The target is a type II toxin-antitoxin system VapC family toxin from Chloroflexota.

Target sequence: MNYLLDTCVINELISTHPNPDVIGFVDSLEQEEIYLSVITVGEITKGIHLLPNSERKRQLETWLRDAFLARFDGHILPLDTKVFMRWGELSANLERLGLPPASAMDSLIAATALTHQMVLVTMHEDDFRNTQLEIVNPW

Starting nanobody, numbered sequentially along the chain: QVQLQESGGGLVQAGGSLRLSCAASGNIRDTKPMGWYRQAPGKEREFVAAILSSIVILYADSVKGRFTISRDNAKNTVYLQMNSLKPEDTAVYYCASYSKEYWGQGTQVTVSS

Computed backbone of the complex, before any changes:
């Protein structure tokens, strides 16, 4: 089973006092099963750069520069044509059913998980309720 | 109510290796993110490495490529594998929660030239 980690999962894991249940869930997964979207890469980069100057910020900047891309090499999923076509299908289906639209970022993450037949790991399961995604909330 | 116990320190020649262990007991939910710190004589305690989760592992620049932190969740034990040791690695090594709320007693590592 392959898992797409939403940005909130990574944000939890790098916090100073993370939820142990989130750590435990991620630690139970094989490294080969863990995937990220390029959206998450961008959001994590932004979040670290916005941190106030501290030892922790420097530790995370070093990790982002030197370790992050290597650890997920081959497991960072792009927003390619297949994903965008799936996004169009998902968006049209929600609109046809009169359901509330997800944000652009959330709907692209959902389309990525659907295209690659992955389980989405997120704390925001309600934001994805109207998709056909398989979701795990480890919180 | 968390107890952290280091072991594995000792005397080693430059270029050698040591493996430190840190066993956690008590209310271990607060010790999932764990780190190693060190203090050489006359210096402030400094960060060495931390394992926040299986996918987030942090290193100080001075030890990258030489030290590896790992965890055995079944034993609630964190390890620091130290290779290519240098005299400047000589210090008391402490394990601690990443929040720095809980600390072990320290274990001496001495690297001779």
């Amino acid at each position: 089973m392959n898992y797409l980690l939403d940005t909130c999962v990574i944000n939890e894991l790098i916090s100073t006092h993370p939820n142990p249940d989130v750590i435990g869930f991620v630690d139970s997964l094989e490294q080969e099963e863990i995937y990220l979207s390029v959206i998450t890469v961008g959001e994590i980069t932004k979040g670290i750069h916005l941190l106030p100057n501290s030892e922790r910020k420097r530790q995370l900047e070093t990790w982002l520069r030197d370790a992050f891309l290597a650890r997920f090499d081959g497991h960072i999923l792009p927003l390619d044509t297949k994903v965008f076509m799936r996004w169009g299908e998902l968006s049209a289906n929600l609109e046809r059913l009169g359901l509330p639209p997800a944000s652009a970022m959330d709907s692209l993450i959902a389309a990525t998980a659907l295209t690659h037949q992955m389980v989405l790991v997120t704390m925001h399961e309600d934001d994805f309720r109207n998709t056909q995604l398989e979701i795990v909330n480890p919180w | 109510q968390v107890q952290l116990q280091e072991s594995g320190g000792g005397l080693v020649q430059a270029g050698g290796s040591l493996r430190l262990s840190c066993a956690a007991s008590g209310n271990i939910r607060d010790t999932k993110p764990m780190g190693w710190y060190r203090q050489a004589p006359g210096k402030e305690r400094e960060f060495v490495a931390a394992i926040l989760s299986s996918i987030v592992i942090l290193y100080a620049d001075s030890v990258k490529g030489r030290f590896t932190i790992s965890r055995d969740n079944a034993k609630n034990t964190v390890y620091l594998q130290m290779n290519s040791l240098k005299p400047e690695d000589t210090a008391v090594y402490y394990c601690a929660s990443y929040s720095k709320e809980y600390w072990g007693q320290g274990t001496q590592v001495t690297v001779s030239s």

All structures and outcomes here are computed, and none has been confirmed by experiment.

## Candidate 1

The starting nanobody is the first template, meaning the best design so far. Is L to T at position 52, in its CDR2, predicted to make it a better binder?

Result: No, a far worse one. L52 only grazes target L13, I14 and I23. T52 hydrogen-bonds to the L13 backbone, but binder K32 and S53 lose packing contacts. Leucine may help support the surrounding interface.

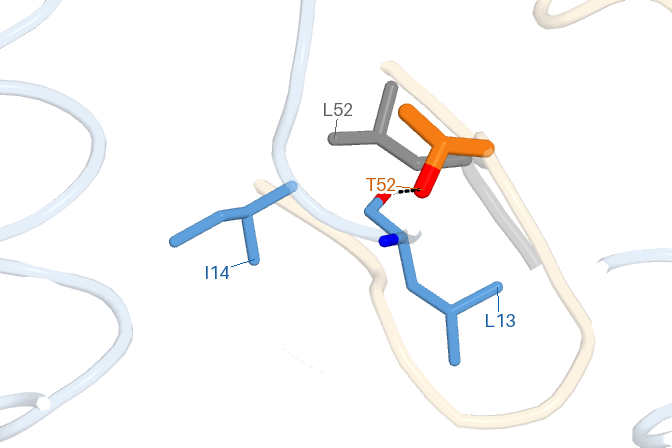
L to T at position 52 near target L13 and I14, with the old side chain gray, the new one orange and target residues blue. These views use one predicted model apiece and draw its polar contacts as dashes; the text goes by what most predictions agree on, which may be fewer bonds.

## Candidate 2

Do S to K at position 54 and L to P at position 58, both in CDR2, leave predicted binding unchanged?

Result: No, it drops sharply. In the template, S54 hydrogen-bonds to target D27 and R71, and L58 rests against target W63. The candidate has no reliable pose. Proline could distort the backbone, but the two changes are not separated.

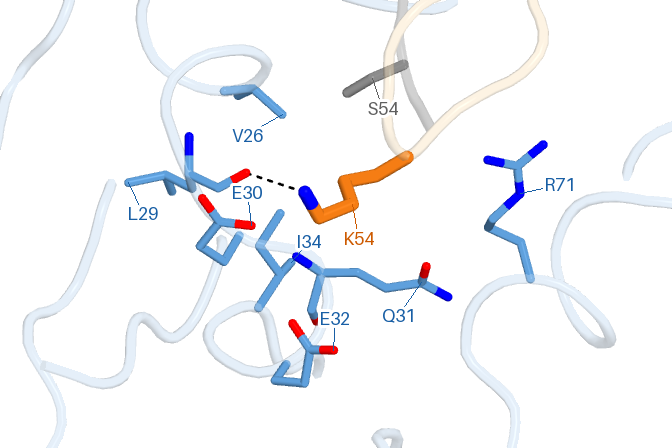
S to K at position 54 near target V26, L29 and R71.

## Candidate 3

Is Y to A at position 98, in CDR3, a predicted gain-of-affinity substitution?

Result: No, it reduces predicted affinity. Y98 hydrogen-bonds to target Q59, whereas A98 makes no lasting contact. Losing a polar interaction with nothing to replace it probably explains the decline.

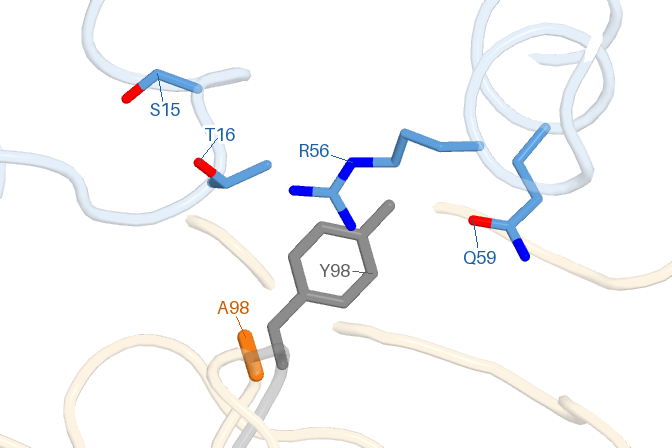
Y to A at position 98 near target T16, R56 and Q59.

## Candidate 4

With V to M at position 56, in CDR2, where does predicted binding land relative to the template?

Result: Far below it. V56 nestles against target I14 and W63, and M56 touches both plus L13. The contacts alone do not explain the loss, though a long, flexible side chain may fit this hydrophobic patch poorly.

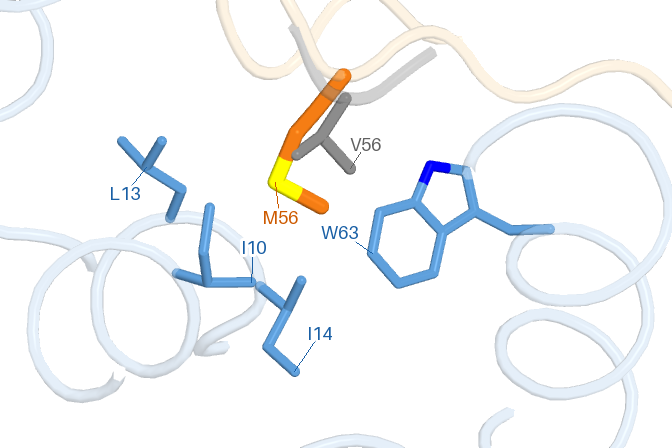
V to M at position 56 near target L13, I14 and W63.

## Candidate 5

Does S to E at position 53, in CDR2, retain, exceed or fall short of the template's predicted binding?

Result: It falls far short. S53 sits against target L13, and with E53 the complex cannot be placed confidently. A larger, charged side chain may be hard to accommodate beside that leucine.

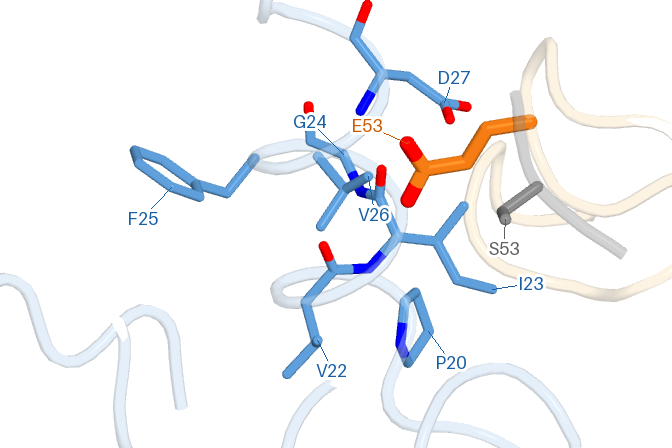
S to E at position 53, overlaid on the template's pose near target I23, V26 and D27.

## Candidate 6

You need predicted binding at least as good as the template's. Do V to I at position 56 and Y to D at position 98 clear that bar?

Result: Yes, and they surpass it. I56 keeps valine's contacts with target I14 and W63 and adds L13, perhaps filling the patch while staying compact. D98 trades the hydrogen bond to target Q59 for a salt bridge with target R56, which binder L58 now also touches. Either change could be responsible, and both enter the template.

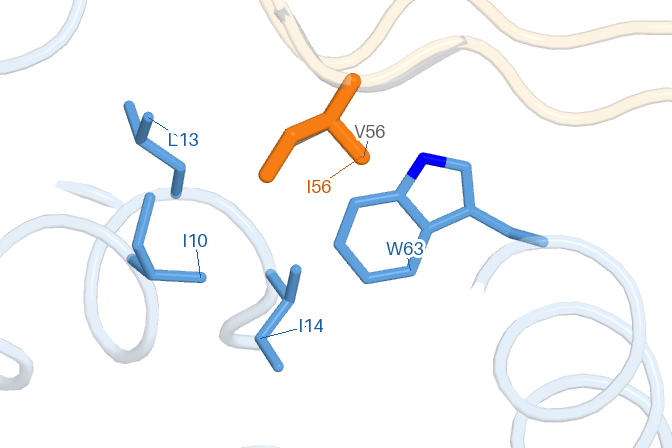
V to I at position 56 near target L13, I14 and W63.

## Candidate 7

Are S to K at position 54 and D to Y at position 98 predicted to make a better binder?

Result: Yes, and both are carried forward. K54 keeps serine's backbone hydrogen bonds to target D27 and R71 and also bonds to the backbone of target D27 and L29. Y98 gives up the salt bridge with target R56, regains Q59 and leans on T16. Binder D61 gains a salt bridge with target R65. Credit cannot be divided, but lysine's presence here suggests that proline was the problem in candidate 2.

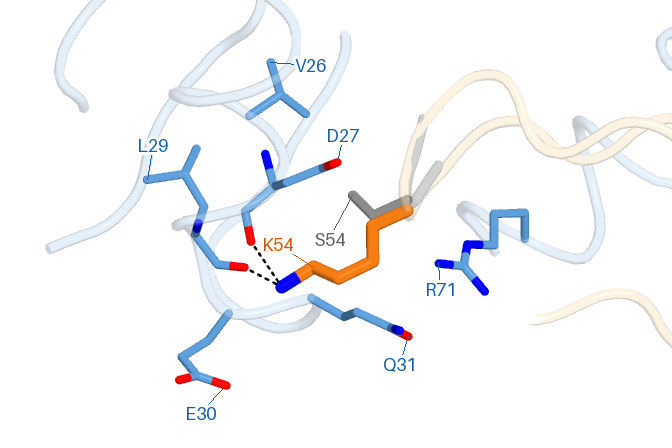
S to K at position 54 near target D27, L29 and R71.

## Candidate 8

Does L to Q at position 52 leave predicted binding unchanged?

Result: No, it falls steeply. In this template L52 packs against target I14, while Q52 yields no dependable pose. A polar amide is probably a poor partner for that hydrophobic side chain.

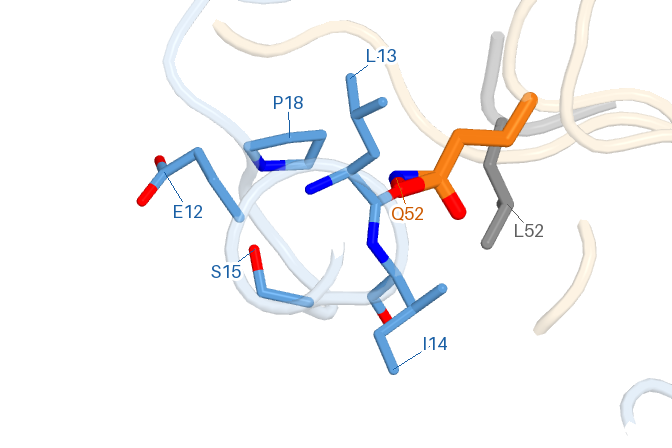
L to Q at position 52 near target L13, I14 and P18.

## Candidate 9

Do R to Q at position 29, in CDR1, and S to Y at position 53 bring a predicted gain in affinity?

Result: No, a large loss. The template's R29 lies against target P20 and forms a salt bridge with D21, while its S53 touches target L13. No trustworthy pose remains. Crowding at position 53 would fit candidate 5, but either change may contribute.

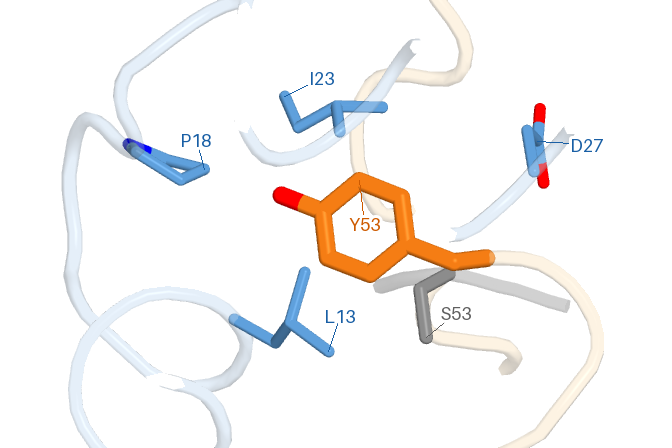
S to Y at position 53 near target L13, I23 and D27.

## Candidate 10

With R to K at position 29 and P to Y at position 33, both in CDR1, where does predicted binding land?

Result: Far below the template. K29 keeps the charge but loses arginine's contacts with target P20 and D21. Y33 exchanges proline's packing on target P18 for contact with I23 and a hydrogen bond to D27. Binder Y98 switches from target Q59 to R56. The new contacts apparently cannot compensate, and neither change is tested alone.

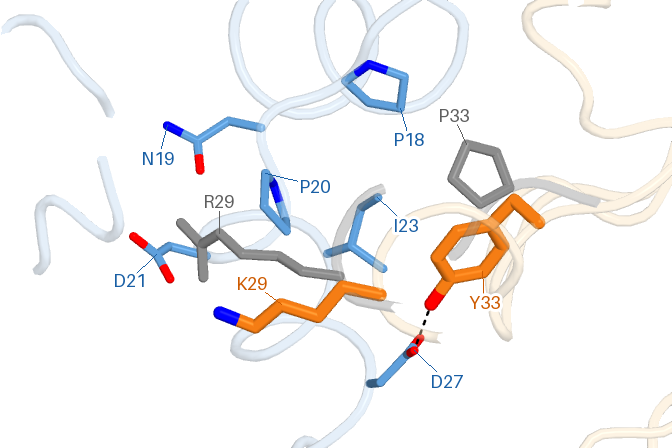
P to Y at position 33 and R to K at position 29 near target P18, P20, D21, I23 and D27.

## Candidate 11

Do S to N at position 99 and K to D at position 100, in CDR3, retain, exceed or fall short of the template's predicted binding?

Result: They roughly retain it, and the template stays. N99 keeps serine's contact with target H17 and adds a hydrogen bond to it. D100 loses lysine's salt bridge with target E55, and CDR1 contacts rearrange. Gains and losses may cancel, or that salt bridge may matter little.

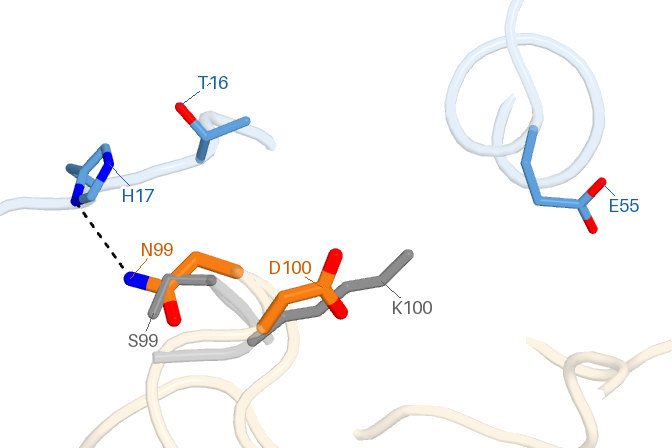
S to N at position 99 and K to D at position 100 near target H17 and E55.

## Candidate 12

You need to match or beat the template's predicted binding. Does S to T at position 99 suffice?

Result: No, it falls short. Both residues touch target H17, but with T99, binder Y98 loses its contact with target T16. Threonine's branch may nudge its neighbor away from this target loop.

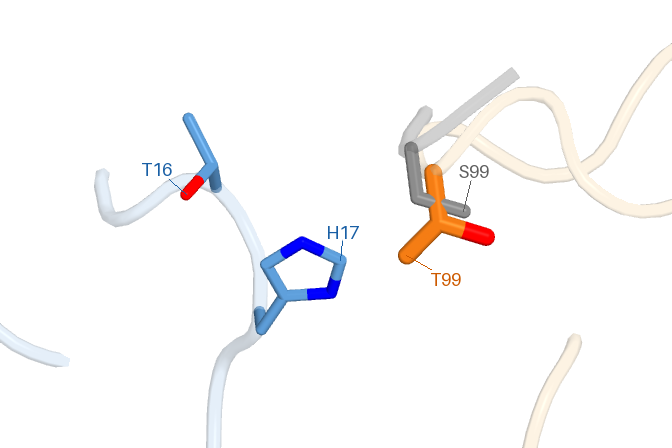
S to T at position 99 near target T16 and H17.

## Candidate 13

Are R to V at position 29 and I to V at position 55, in CDR2, predicted to make a better binder?

Result: No, a much worse one, with a shifted pose. V29 loses arginine's hold on target P20 and D21. I55 packs against target L13, V26 and F72, whereas V55 keeps only V26 of these and meets Q31, I34 and R71. A shorter side chain may anchor CDR2 less well, though position 29 could also be responsible.

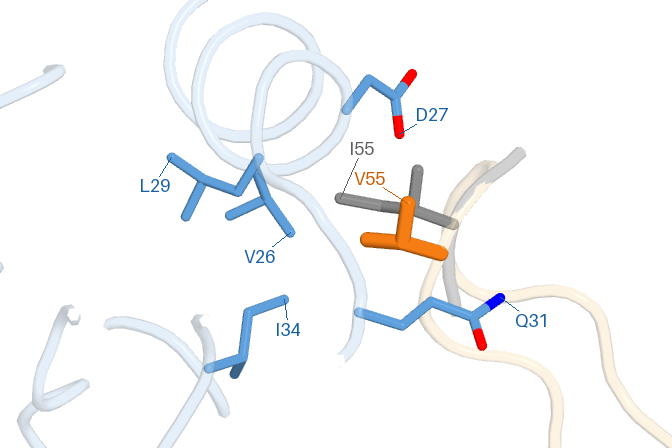
I to V at position 55 near target V26, Q31 and I34, with the old binder overlaid on the new pose.

## Candidate 14

Does R to Y at position 29 leave predicted binding unchanged?

Result: No, it rises, and Y29 joins the template. Tyrosine gives up the salt bridge with target D21 but still packs against P20, plausibly because aromatic rings sit well on proline. Binder T31 gains contact with target I23, and framework F47 with target E55, while binder K32 and S53 lose contacts.

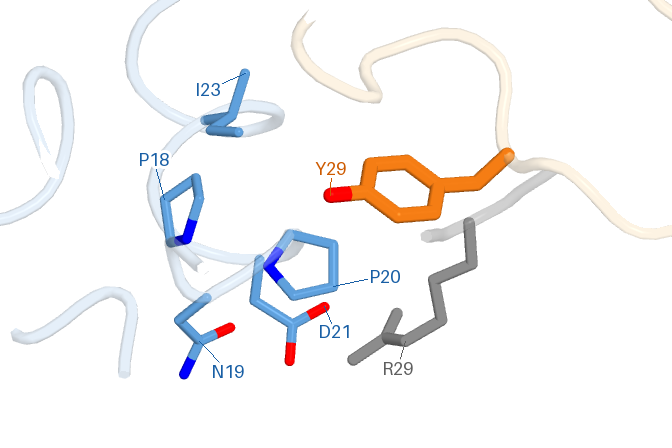
R to Y at position 29 near target P20 and D21.

## Candidate 15

Do P to Q at position 33 and Y to F at position 98 bring a predicted gain in affinity?

Result: No, a steep loss. Q33 keeps proline's contacts with target P18 and I23 and hydrogen-bonds to the L13 backbone. F98, lacking the hydroxyl, only brushes target Q59 and loses T16. Binder F47 also leaves target E55. The missing hydroxyl, the loss of proline's rigidity, or both may be to blame.

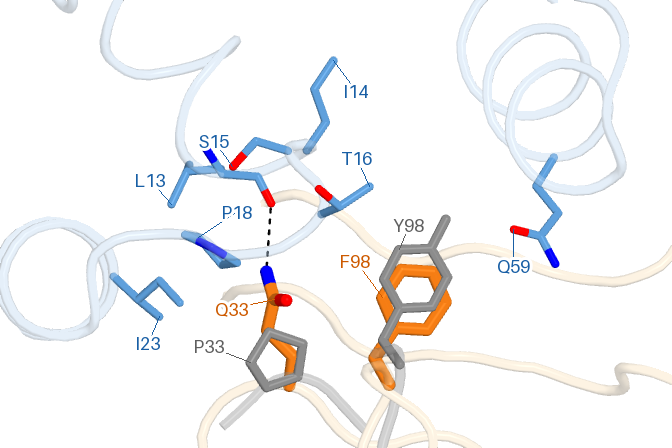
P to Q at position 33 and Y to F at position 98 near target L13, T16, P18, I23 and Q59.

## Candidate 16

With L to V at position 52 and I to E at position 56, where does predicted binding land?

Result: Far below the template, with no credible pose. L52 normally meets target I14, and I56 meets target L13, I14 and W63. Shortening one side chain and charging the other could each disrupt this hydrophobic cluster.

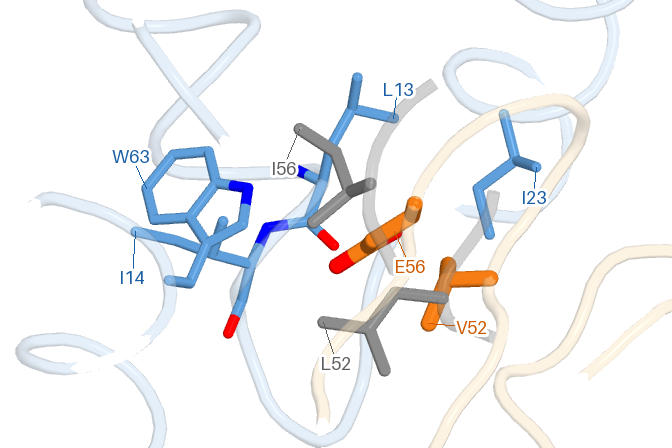
I to E at position 56 and L to V at position 52, overlaid on the template's pose near target L13, I14 and W63.

## Candidate 17

Does L to I at position 52 retain, exceed or fall short of the template's predicted binding?

Result: It falls far short. I52 loses leucine's packing against target I14 and merely skims L13, P18 and I23. Binder Y98 also slips off target T16. Since the two residues are isomers, shape seems to matter here as well as hydrophobicity.

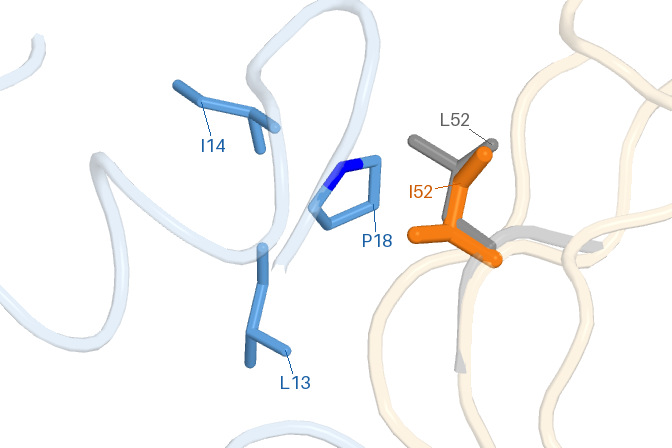
L to I at position 52 near target L13, I14 and P18.

## Candidate 18

You need predicted binding no weaker than the template's. Do I to D at position 56 and I to V at position 57, in CDR2, meet that standard?

Result: No, they miss it widely, and the pose is uncertain. I56 packs against target L13, I14 and W63, while I57 hardly reaches W63. Burying a charge at position 56 is the likelier cause, although it is not isolated.

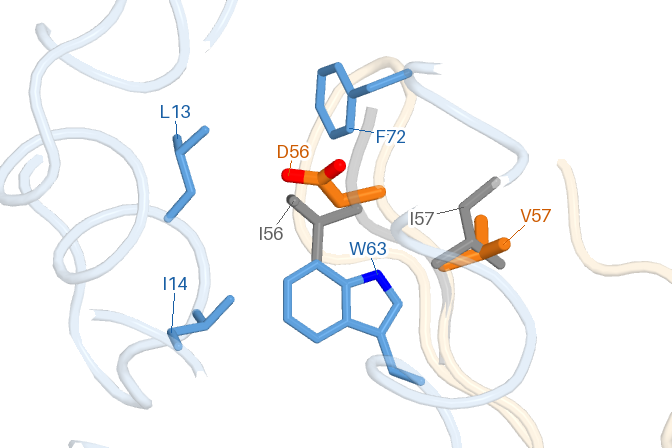
I to D at position 56 and I to V at position 57, overlaid on the template's pose near target L13, I14 and W63.

## What this target wants

The best design is candidate 14, which has a confidently modelled interface and is predicted to bind far better than the start. It carries R to Y at position 29, S to K at position 54 and V to I at position 56.

Final sequence: QVQLQESGGGLVQAGGSLRLSCAASGNIYDTKPMGWYRQAPGKEREFVAAILSKIIILYADSVKGRFTISRDNAKNTVYLQMNSLKPEDTAVYYCASYSKEYWGQGTQVTVSS

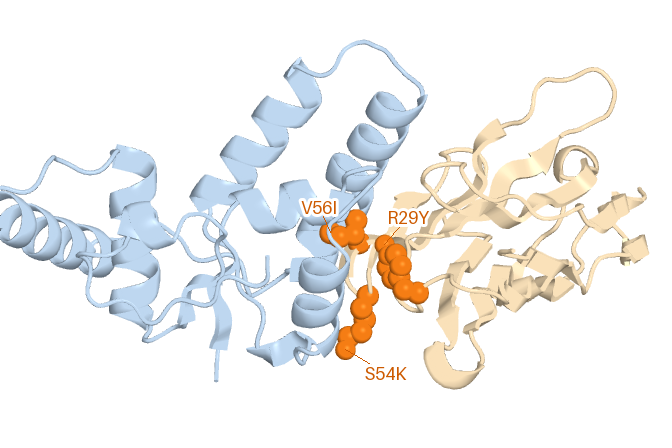
The final complex, with the target pale blue, the binder pale orange and side chains that differ from the start as orange spheres.

The predictions favor a closely fitted hydrophobic CDR2, with binder L52, I55, I56 and L58 covering target L13, I14, V26, L60, W63 and F72. Beside these, they favor a small serine at binder position 53 and a lysine at 54 that hydrogen-bonds around target D27.

In CDR1, they favor binder Y29 against target P20 and binder P33 against target P18 and I23. In CDR3, position 98 seems to need a polar partner, as tyrosine finds in target Q59. Framework F47, D61 and K64 extend the interface along the target helix from E55 to D66.

The predictions disfavor every tested replacement of binder L52, glutamate at 53, methionine at 56, alanine at 98 and threonine at 99. Acidic residues at 56, tyrosine at 53, valine at 55, proline at 58 and replacements of P33 also look risky, though each appears only alongside another change.